Student: The target is a DUF2867 domain-containing protein from Alphaproteobacteria: MDRPSLNEALSASRWTSVDFPSHSEIHADFVSRASLVESYRFELPVADMTVTDIFLGIFGGKPGWMKAAIILRNIAVKPFGIETPLVADVLSNARRTTYRVGETIWAWPIFTLTGDELVAGRDNKHLDFRVSVLKSVENGGQFATVSTVCVTHNRAGEIYLKTILPIHKHGIRFLISRALSGYVHPTIPR

The starting design is a 65-residue minibinder: SMFAVLFRLYRRLMAVLERAHRTGLEGFSPREREEVRDARLVLLALAQDDDPNSPAAQVARRYGL

Folding the sequences together gives this model.
């Protein structure tokens, strides 16, 4: 049997849904106010991956069709005054090996950057969101937990979040699965 | 779902771009010219996929991208 199709490989789960990690640098106060908290945990296939490497492996190499969907979303929400990433940032494939708090990674300002965690996100009048990559060690294995946390500020923010939630869930799960599949190197075709 | 909204928007943008390609931009309103620019940005994103035979790549080439 040949290796699975790209879609089958990308849909194969190597991550688990978990509770939000309590030792995250995202303040417990922020998390307690959140309308959305999602966390996904997976084992790191390569030793000594930095949180920057993990973040960019998931978020930094979006396929062109996903970038197109993001641009279409930006156009659709523009009349409602919802802040969206710059199109130049969405289209960019630029990557750096080092970052600082306050700089942008992919399309999001960095709020926290330690050896164990990267927190990026954006605040706006309708909602604040954070995306976290948190490393951990368990039984000698290295793991990452990727979290999304959103706090809404008004009814418009709540409606927007409810509307995009299915796309967000499928999108982040797809990106994690795609990143993990990139570390599985199929043997030469049989 | 939001997917249906985005797909309808995509179809509208492609229709405006097709008209602009056929007739040029003379007579386009400022809004229609903005829609042509938006359509081109969507196609530029789609053209970043590696597969030269994908439906997205074929559409991009049709419009000179």
């Amino acid at each position: 049997m040949d290796r699975p199709s790209l879609n089958e490989a990308l849909s194969a789960s190597r991550w688990t849904s978990v509770d939000f990690p309590s030792h995250s640098e995202i303040h417990a106060d922020f998390v307690s106010r959140a309308s959305l908290v999602e966390s996904y945990r997976f084992e790191l296939p390569v030793a000594d991956m930095t949180v920057t490497d993990i973040f960019l492996g998931i978020f930094g190499g979006k396929p062109g069709w996903m970038k197109a969907a993001i641009i279409l979303r930006n156009i659709a929400v523009k009349p409602f005054g919802i802040e969206t990433p710059l199109v130049a940032d969405v289209l960019s494939n630029a990557r750096r090996t080092t970052y600082r708090v306050g700089e942008t990674i992919w399309a999001w300002p960095i709020f926290t950057l330690t050896g164990d965690e990267l927190v990026a996100g954006r605040d706006n009048k309708h909602l604040d969101f954070r995306v976290s990559v948190l490393k951990s060690v368990e039984n000698g294995g290295q793991f990452a937990t990727v979290s999304t946390v959103c706090v809404t500020h008004n009814r418009a923010g709540e409606i927007y979040l409810k509307t995009i939630l299915p796309i967000h869930k499928h999108g982040i799960r797809f990106l994690i699965s795609r990143a993990l599949s990139g570390y599985v190197h199929p043997t030469i075709p049989r | 779902s939001m997917f249906a909204v985005l797909f309808r928007l995509y179809r509208r943008l492609m229709a405006v771009l097709e008209r602009a390609h056929r007739t040029g931009l003379e007579g386009f309103s400022p809004r229609e010219r903005e829609e042509v620019r938006d359509a081109r940005l969507v196609l530029l994103a789609l053209a970043q996929d590696d597969d030269p035979n994908s439906p997205a790549a074929q559409v991009a080439r049709r419009y000179g991208l």

How does it sit?

Tutor: All structures and binding outcomes here are predictions from modeled complexes, not measurements. The binder's first two helices lie against a largely hydrophobic target helix. Binder Leu6, Leu9, Tyr10 and Val42 gather around target Leu72, while Ala45 and Leu46 cover target Ala68. Binder Met2 reaches target Thr163 and Ile167, and Gln48 hydrogen-bonds to target Lys67. Each variant is compared with the template, the best design so far.

Student: Does the L6V, L9T, L46V, Q48M variant gain or lose affinity?

Tutor: It is predicted to lose a great deal. No reliable pose emerges. Three interface leucines shrink and Gln48 gives up its hydrogen-bonding amide, so no single swap can be blamed.

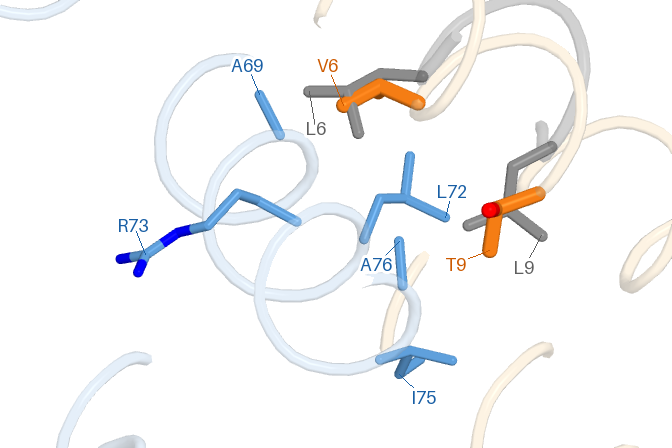
L6V and L9T near target Leu72, Ile75 and Ala76, with old side chains gray, new ones orange and target residues blue. The close-ups each come from a single predicted structure, whose polar contacts are dashed; the text counts only contacts that most of the models share.

Student: Do L6A, L41Y and L46R make it bind better?

Tutor: No, predicted binding is far worse. The pose shifts, and although Tyr41 adds target Ile71, Ala6 only grazes target Leu72 and Arg46 loses target Trp65. The two lost leucines probably supplied important hydrophobic packing.

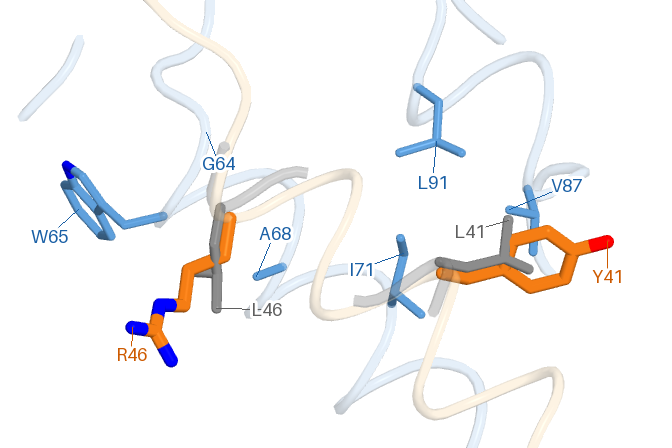
L41Y and L46R with target Trp65, Ala68, Ile71 and Val87.

Student: Your call on L9V, L13S, L41Q and Q48L: keep, cut or indifferent?

Tutor: Cut; modeled binding worsens sharply. Val9 keeps its partners in a shifted pose, but Leu48 cannot hydrogen-bond to target Lys67 or the Leu91 backbone. That may contribute, as may the polar replacements at binder positions 13 and 41.

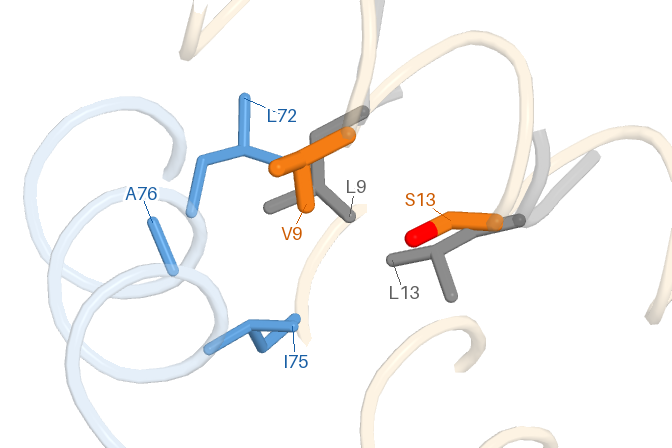
L9V and L13S beside target Leu72, Ile75 and Ala76.

Student: Do M2F, L41W and P55A raise, lower or preserve binding?

Tutor: They raise it in the prediction, and this becomes the template. Phe2 adds target Arg73 and Ile164 to the methionine's contacts, and Trp41 extends from target Val87 to Ile71 and Leu91. Ala55, in helix 3, has no steady contact. The larger rings plausibly cover more hydrophobic surface, though credit is shared.

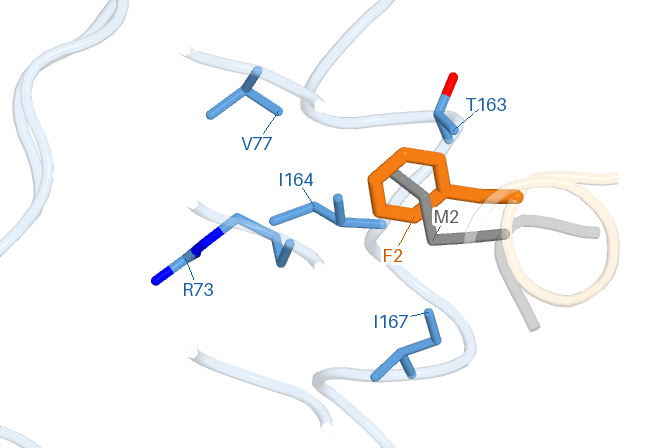
M2F among target Arg73, Thr163, Ile164 and Ile167.

Student: Would Y10F, H21R and W41A be a gain or a loss?

Tutor: Neither, by prediction, so the template stays. Phe10 still packs against target Leu72, and position 21 stays off the interface. Ala41 retains only target Ile71, which suggests the tryptophan is dispensable, unless the other swaps compensate.

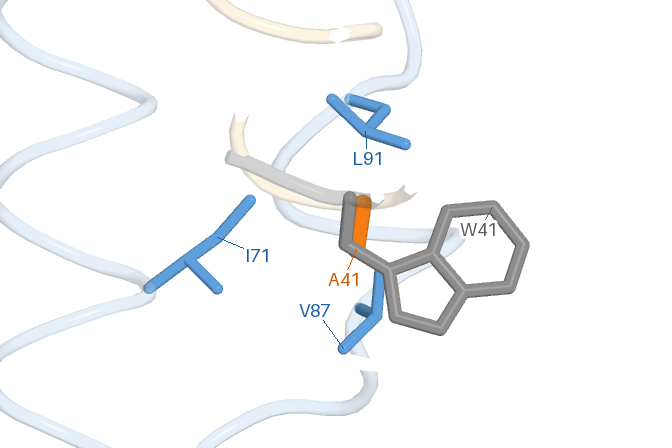
W41A facing target Ile71, Val87 and Leu91.

Student: Would F3E, D38Y and A45L hurt the binder's grip?

Tutor: Yes, the expected grip is far weaker, and the pose is uncertain. Glu3 puts charge where phenylalanine met target Ile167. Tyr38 adds bulk by target Ile75, and Leu45 may crowd the spot alanine filled against target Lys67 and Ala68.

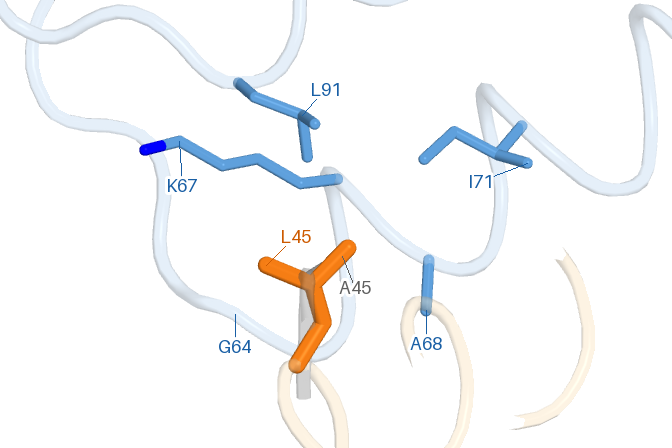
A45L near target Lys67 and Ala68.

Student: Does affinity rise or fall with R11K, D38Q, L44E and A60R?

Tutor: Predicted affinity rises, and all four swaps enter the template. Gln38 and Glu44 keep their predecessors' contacts with target Ile75 and Leu91, Lys11 makes none, and Arg60 brushes target Gly182. The pose shifts: binder Asp50 loses a salt bridge to target Arg178, while Asp51 bonds with target Asn93 and Arg95. The gain may come from that repositioning.

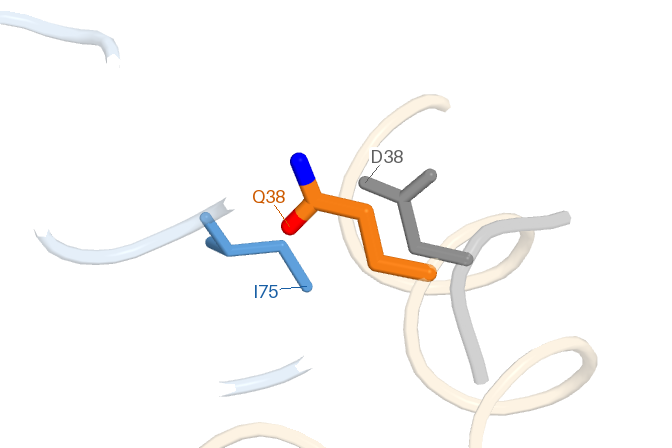
D38Q beside target Ile75.

Student: Does S54T improve binding?

Tutor: No, computed binding drops steeply, with no dependable pose. Binder Ser54 sits in the loop before helix 3, against target Asn93. Threonine's branching might disturb that loop, but the contacts don't explain so large an effect.

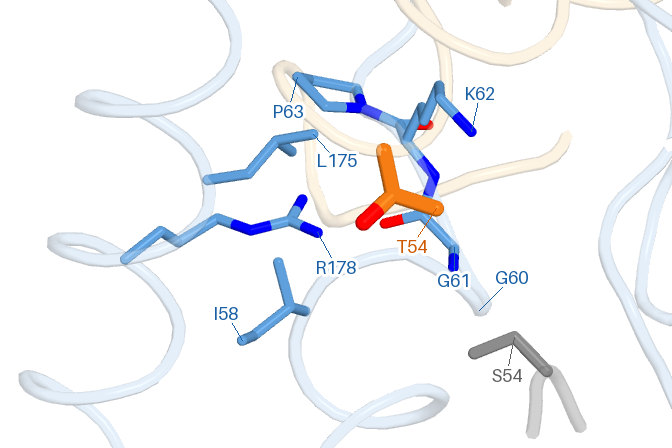
S54T laid onto the earlier design's pose, with target Gly60, Gly61 and Arg178.

Student: Keep, cut or indifferent on F2I, E44D and L46M?

Tutor: Cut; predicted binding is much worse. None of the new residues holds a steady contact, so their packing on target Thr163, Ile164, Leu91 and Trp65 disappears. Hydrophobicity alone may not suffice at binder positions 2 and 46.

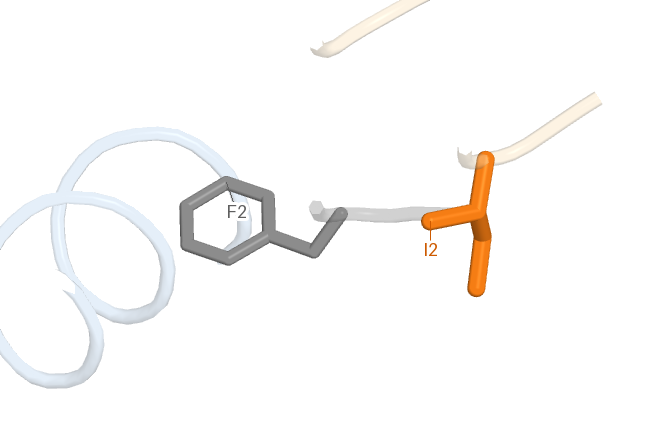
F2I with the old binder laid onto the new pose, and no target residue near enough to draw.

Student: Is binding raised, lowered or preserved by F2L, L9R and Q38N?

Tutor: Greatly lowered, the model says. All three positions lose contact, and the binder moves toward target Pro166 and His170, pulling its Leu6 and Tyr10 off target Leu72. Arginine is probably a poor match for the nonpolar patch Leu9 covered.

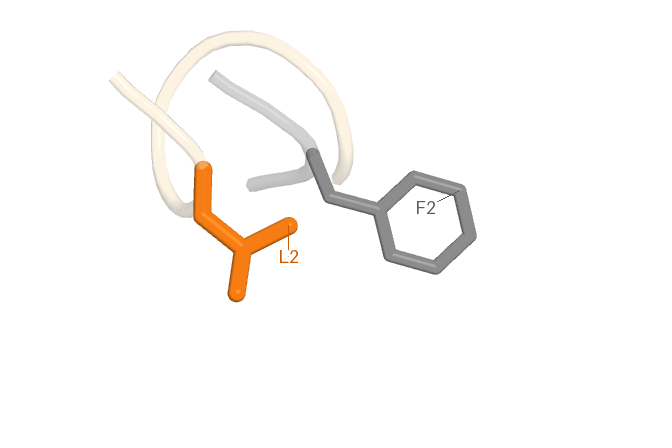
F2L with the old binder laid onto the new pose, where no target residue is close enough to show.

Student: Gain or loss for F2A, V42I and L65F?

Tutor: A large predicted loss. Ala2 gives up the ring's packing, and Ile42 no longer holds target Leu72. At the binder's tail, Phe65 adds target Pro45 to Val46 and Tyr183, apparently too little to compensate.

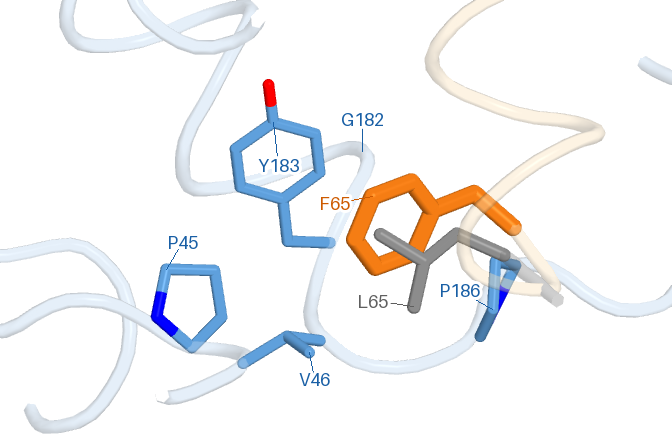
L65F with target Pro45, Val46 and Tyr183.

Student: Would A56D weaken the grip?

Tutor: No, it is predicted to strengthen it, and it joins the template. Binder Ala56 lay against target Gly57 and Gly60. Aspartate keeps both, hydrogen-bonds to the target's Gly61 backbone and forms a salt bridge with target Arg178. Glycines leave backbone accessible, so a short acid can plausibly reach both partners.

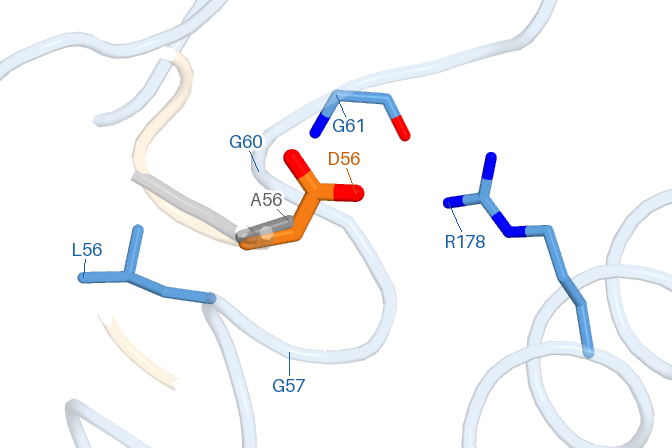
A56D with target Gly57, Gly60, Gly61 and Arg178.

Student: Does the L9I, E44W, D56R variant gain or lose affinity?

Tutor: It loses heavily in the prediction. Ile9 and Trp44 keep the old partners, but binder Arg56 replaces the salt bridge with a positive charge near target Arg178. Repulsion is a likely contributor, though it isn't isolated.

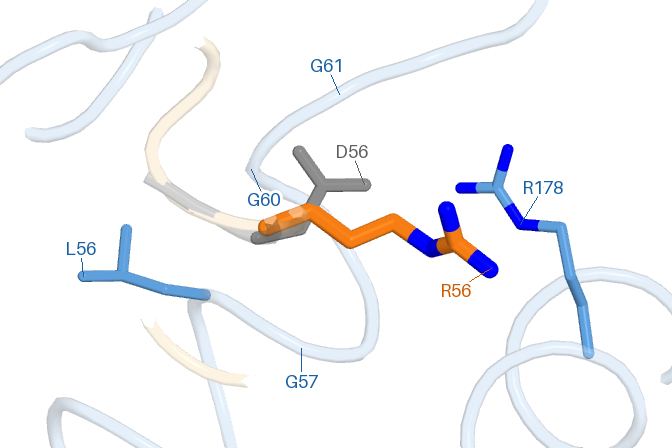
D56R near target Gly57, Gly60 and Arg178.

Student: Does D56S bind better?

Tutor: No, it is expected to bind worse. Serine still touches target Gly57 and Gly60 but loses the Gly61 hydrogen bond and the Arg178 salt bridge. Together with alanine and arginine, this suggests the position needs negative charge rather than mere polarity.

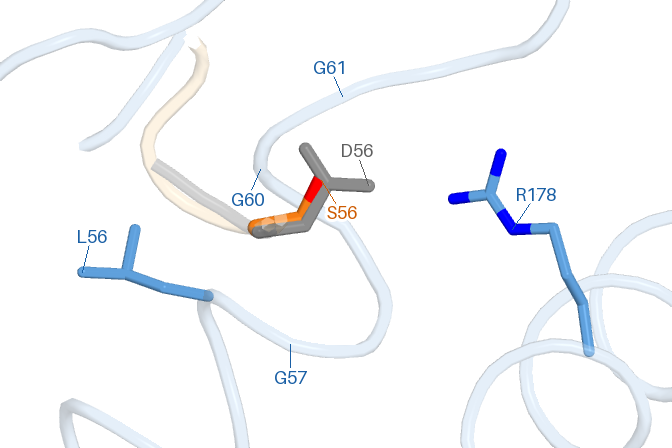
D56S near target Gly60, Gly61 and Arg178.

Student: What's the call on L6Q, E44D and N53E?

Tutor: Cut; modeled binding is far poorer, and no pose is trustworthy. Gln6 brings a polar amide to where leucine met target Leu72 and Arg73. Asp44 shortens the side chain by target Leu91, and Glu53 adds charge near target Arg95. Their effects can't be separated.

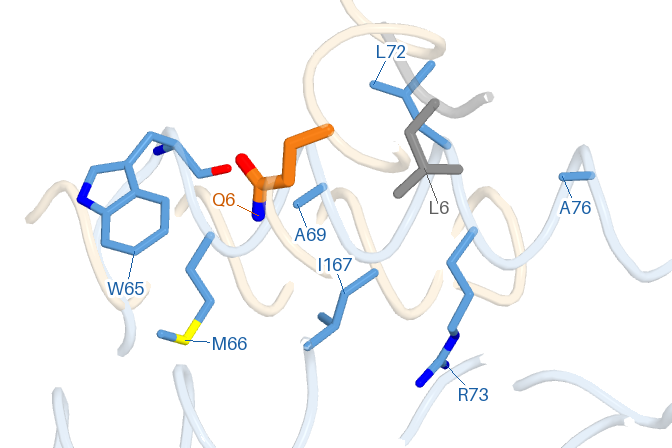
L6Q laid onto the earlier design's pose, near target Leu72 and Arg73.

Student: Do F2Y, L9G, A45K and L46D raise, lower or preserve binding?

Tutor: They lower predicted binding drastically, leaving the placement uncertain. Besides the added hydroxyl at position 2, Gly9 removes a packing side chain and may loosen helix 1. Lys45 and Asp46 bring charges to the surface around target Ala68, probably at a cost.

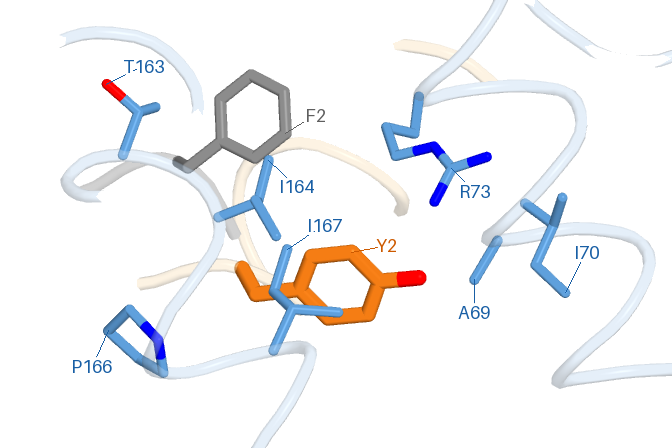
F2Y laid onto the earlier design's pose, near target Arg73, Thr163 and Ile167.

Student: Would A45G, V59A and L65N be a gain or a loss?

Tutor: A large computed loss, without a convincing pose. Each swap removes nonpolar surface: Ala45 met target Lys67 and Ala68, Val59 met target Asp53, and Leu65 met target Pro45, Val46 and Tyr183.

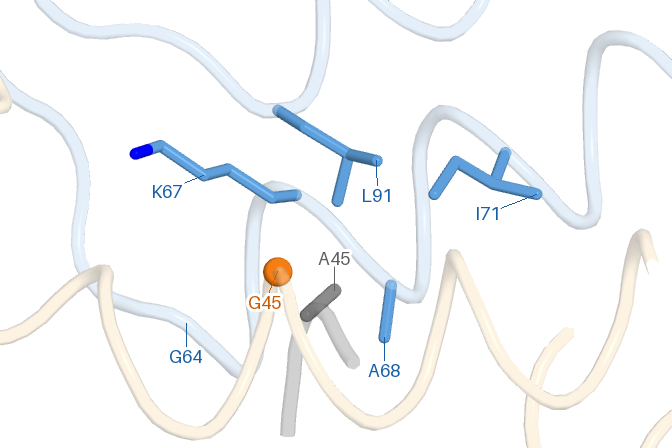
A45G laid onto the earlier design's pose, beside target Lys67 and Ala68.

Student: Would F2Y, Y10Q and R62K hurt the grip?

Tutor: Yes, they are predicted to weaken it. Tyr2 picks up target Pro166 but loses Arg73, Ala76 and Ile164, perhaps because its hydroxyl fits poorly. Gln10 still touches target Leu72. Lys62 keeps the salt bridge to target Asp53 but drops the hydrogen bond to target Thr97.

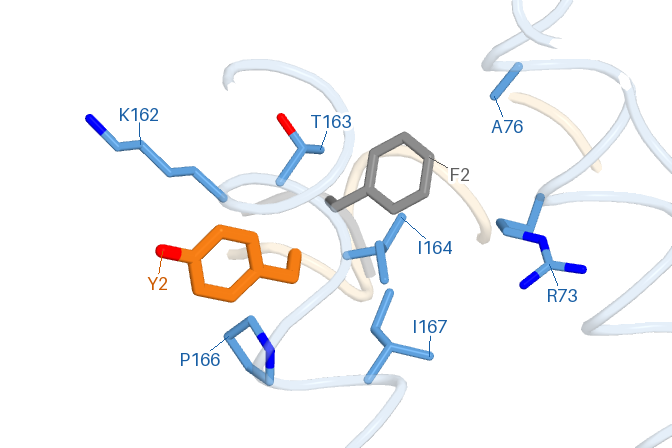
F2Y with target Arg73, Thr163, Pro166 and Ile167.

Student: Which design is best overall?

Tutor: The one carrying M2F, R11K, D38Q, L41W, L44E, P55A, A56D and A60R: SFFAVLFRLYKRLMAVLERAHRTGLEGFSPREREEVRQARWVLEALAQDDDPNSADAQVRRRYGL

Its predicted binding is far better than the start's, and its interface is confidently modeled.

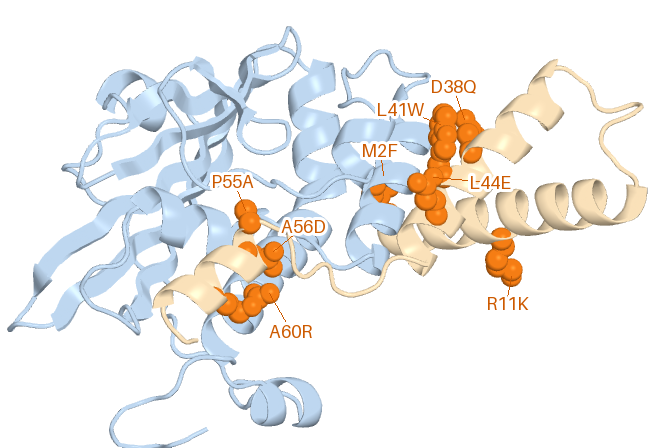
The final complex, with the target pale blue, the binder pale orange and side chains that differ from the start as orange spheres.

Student: So what does this target want?

Tutor: The predictions favor hydrophobic cover from target Trp65 to Ala76: binder leucines at 6, 9 and 46, valine at 42 and a small alanine at 45. They favor Phe2 against target Ile164 and Ile167, and Leu65 by target Tyr183. Position 41 seems more forgiving.

Around that core they favor matched polar groups: binder Gln48 to target Lys67, Asp51 to target Arg95, Arg62 to target Asp53 and, with the clearest support, Asp56 to target Arg178.

They disfavor shrinking or charging the core, placing a positive charge at binder position 56, and replacing binder Ser54 with threonine. Only positions 54 and 56 are changed alone, so the other preferences are inferred from contacts and combined swaps.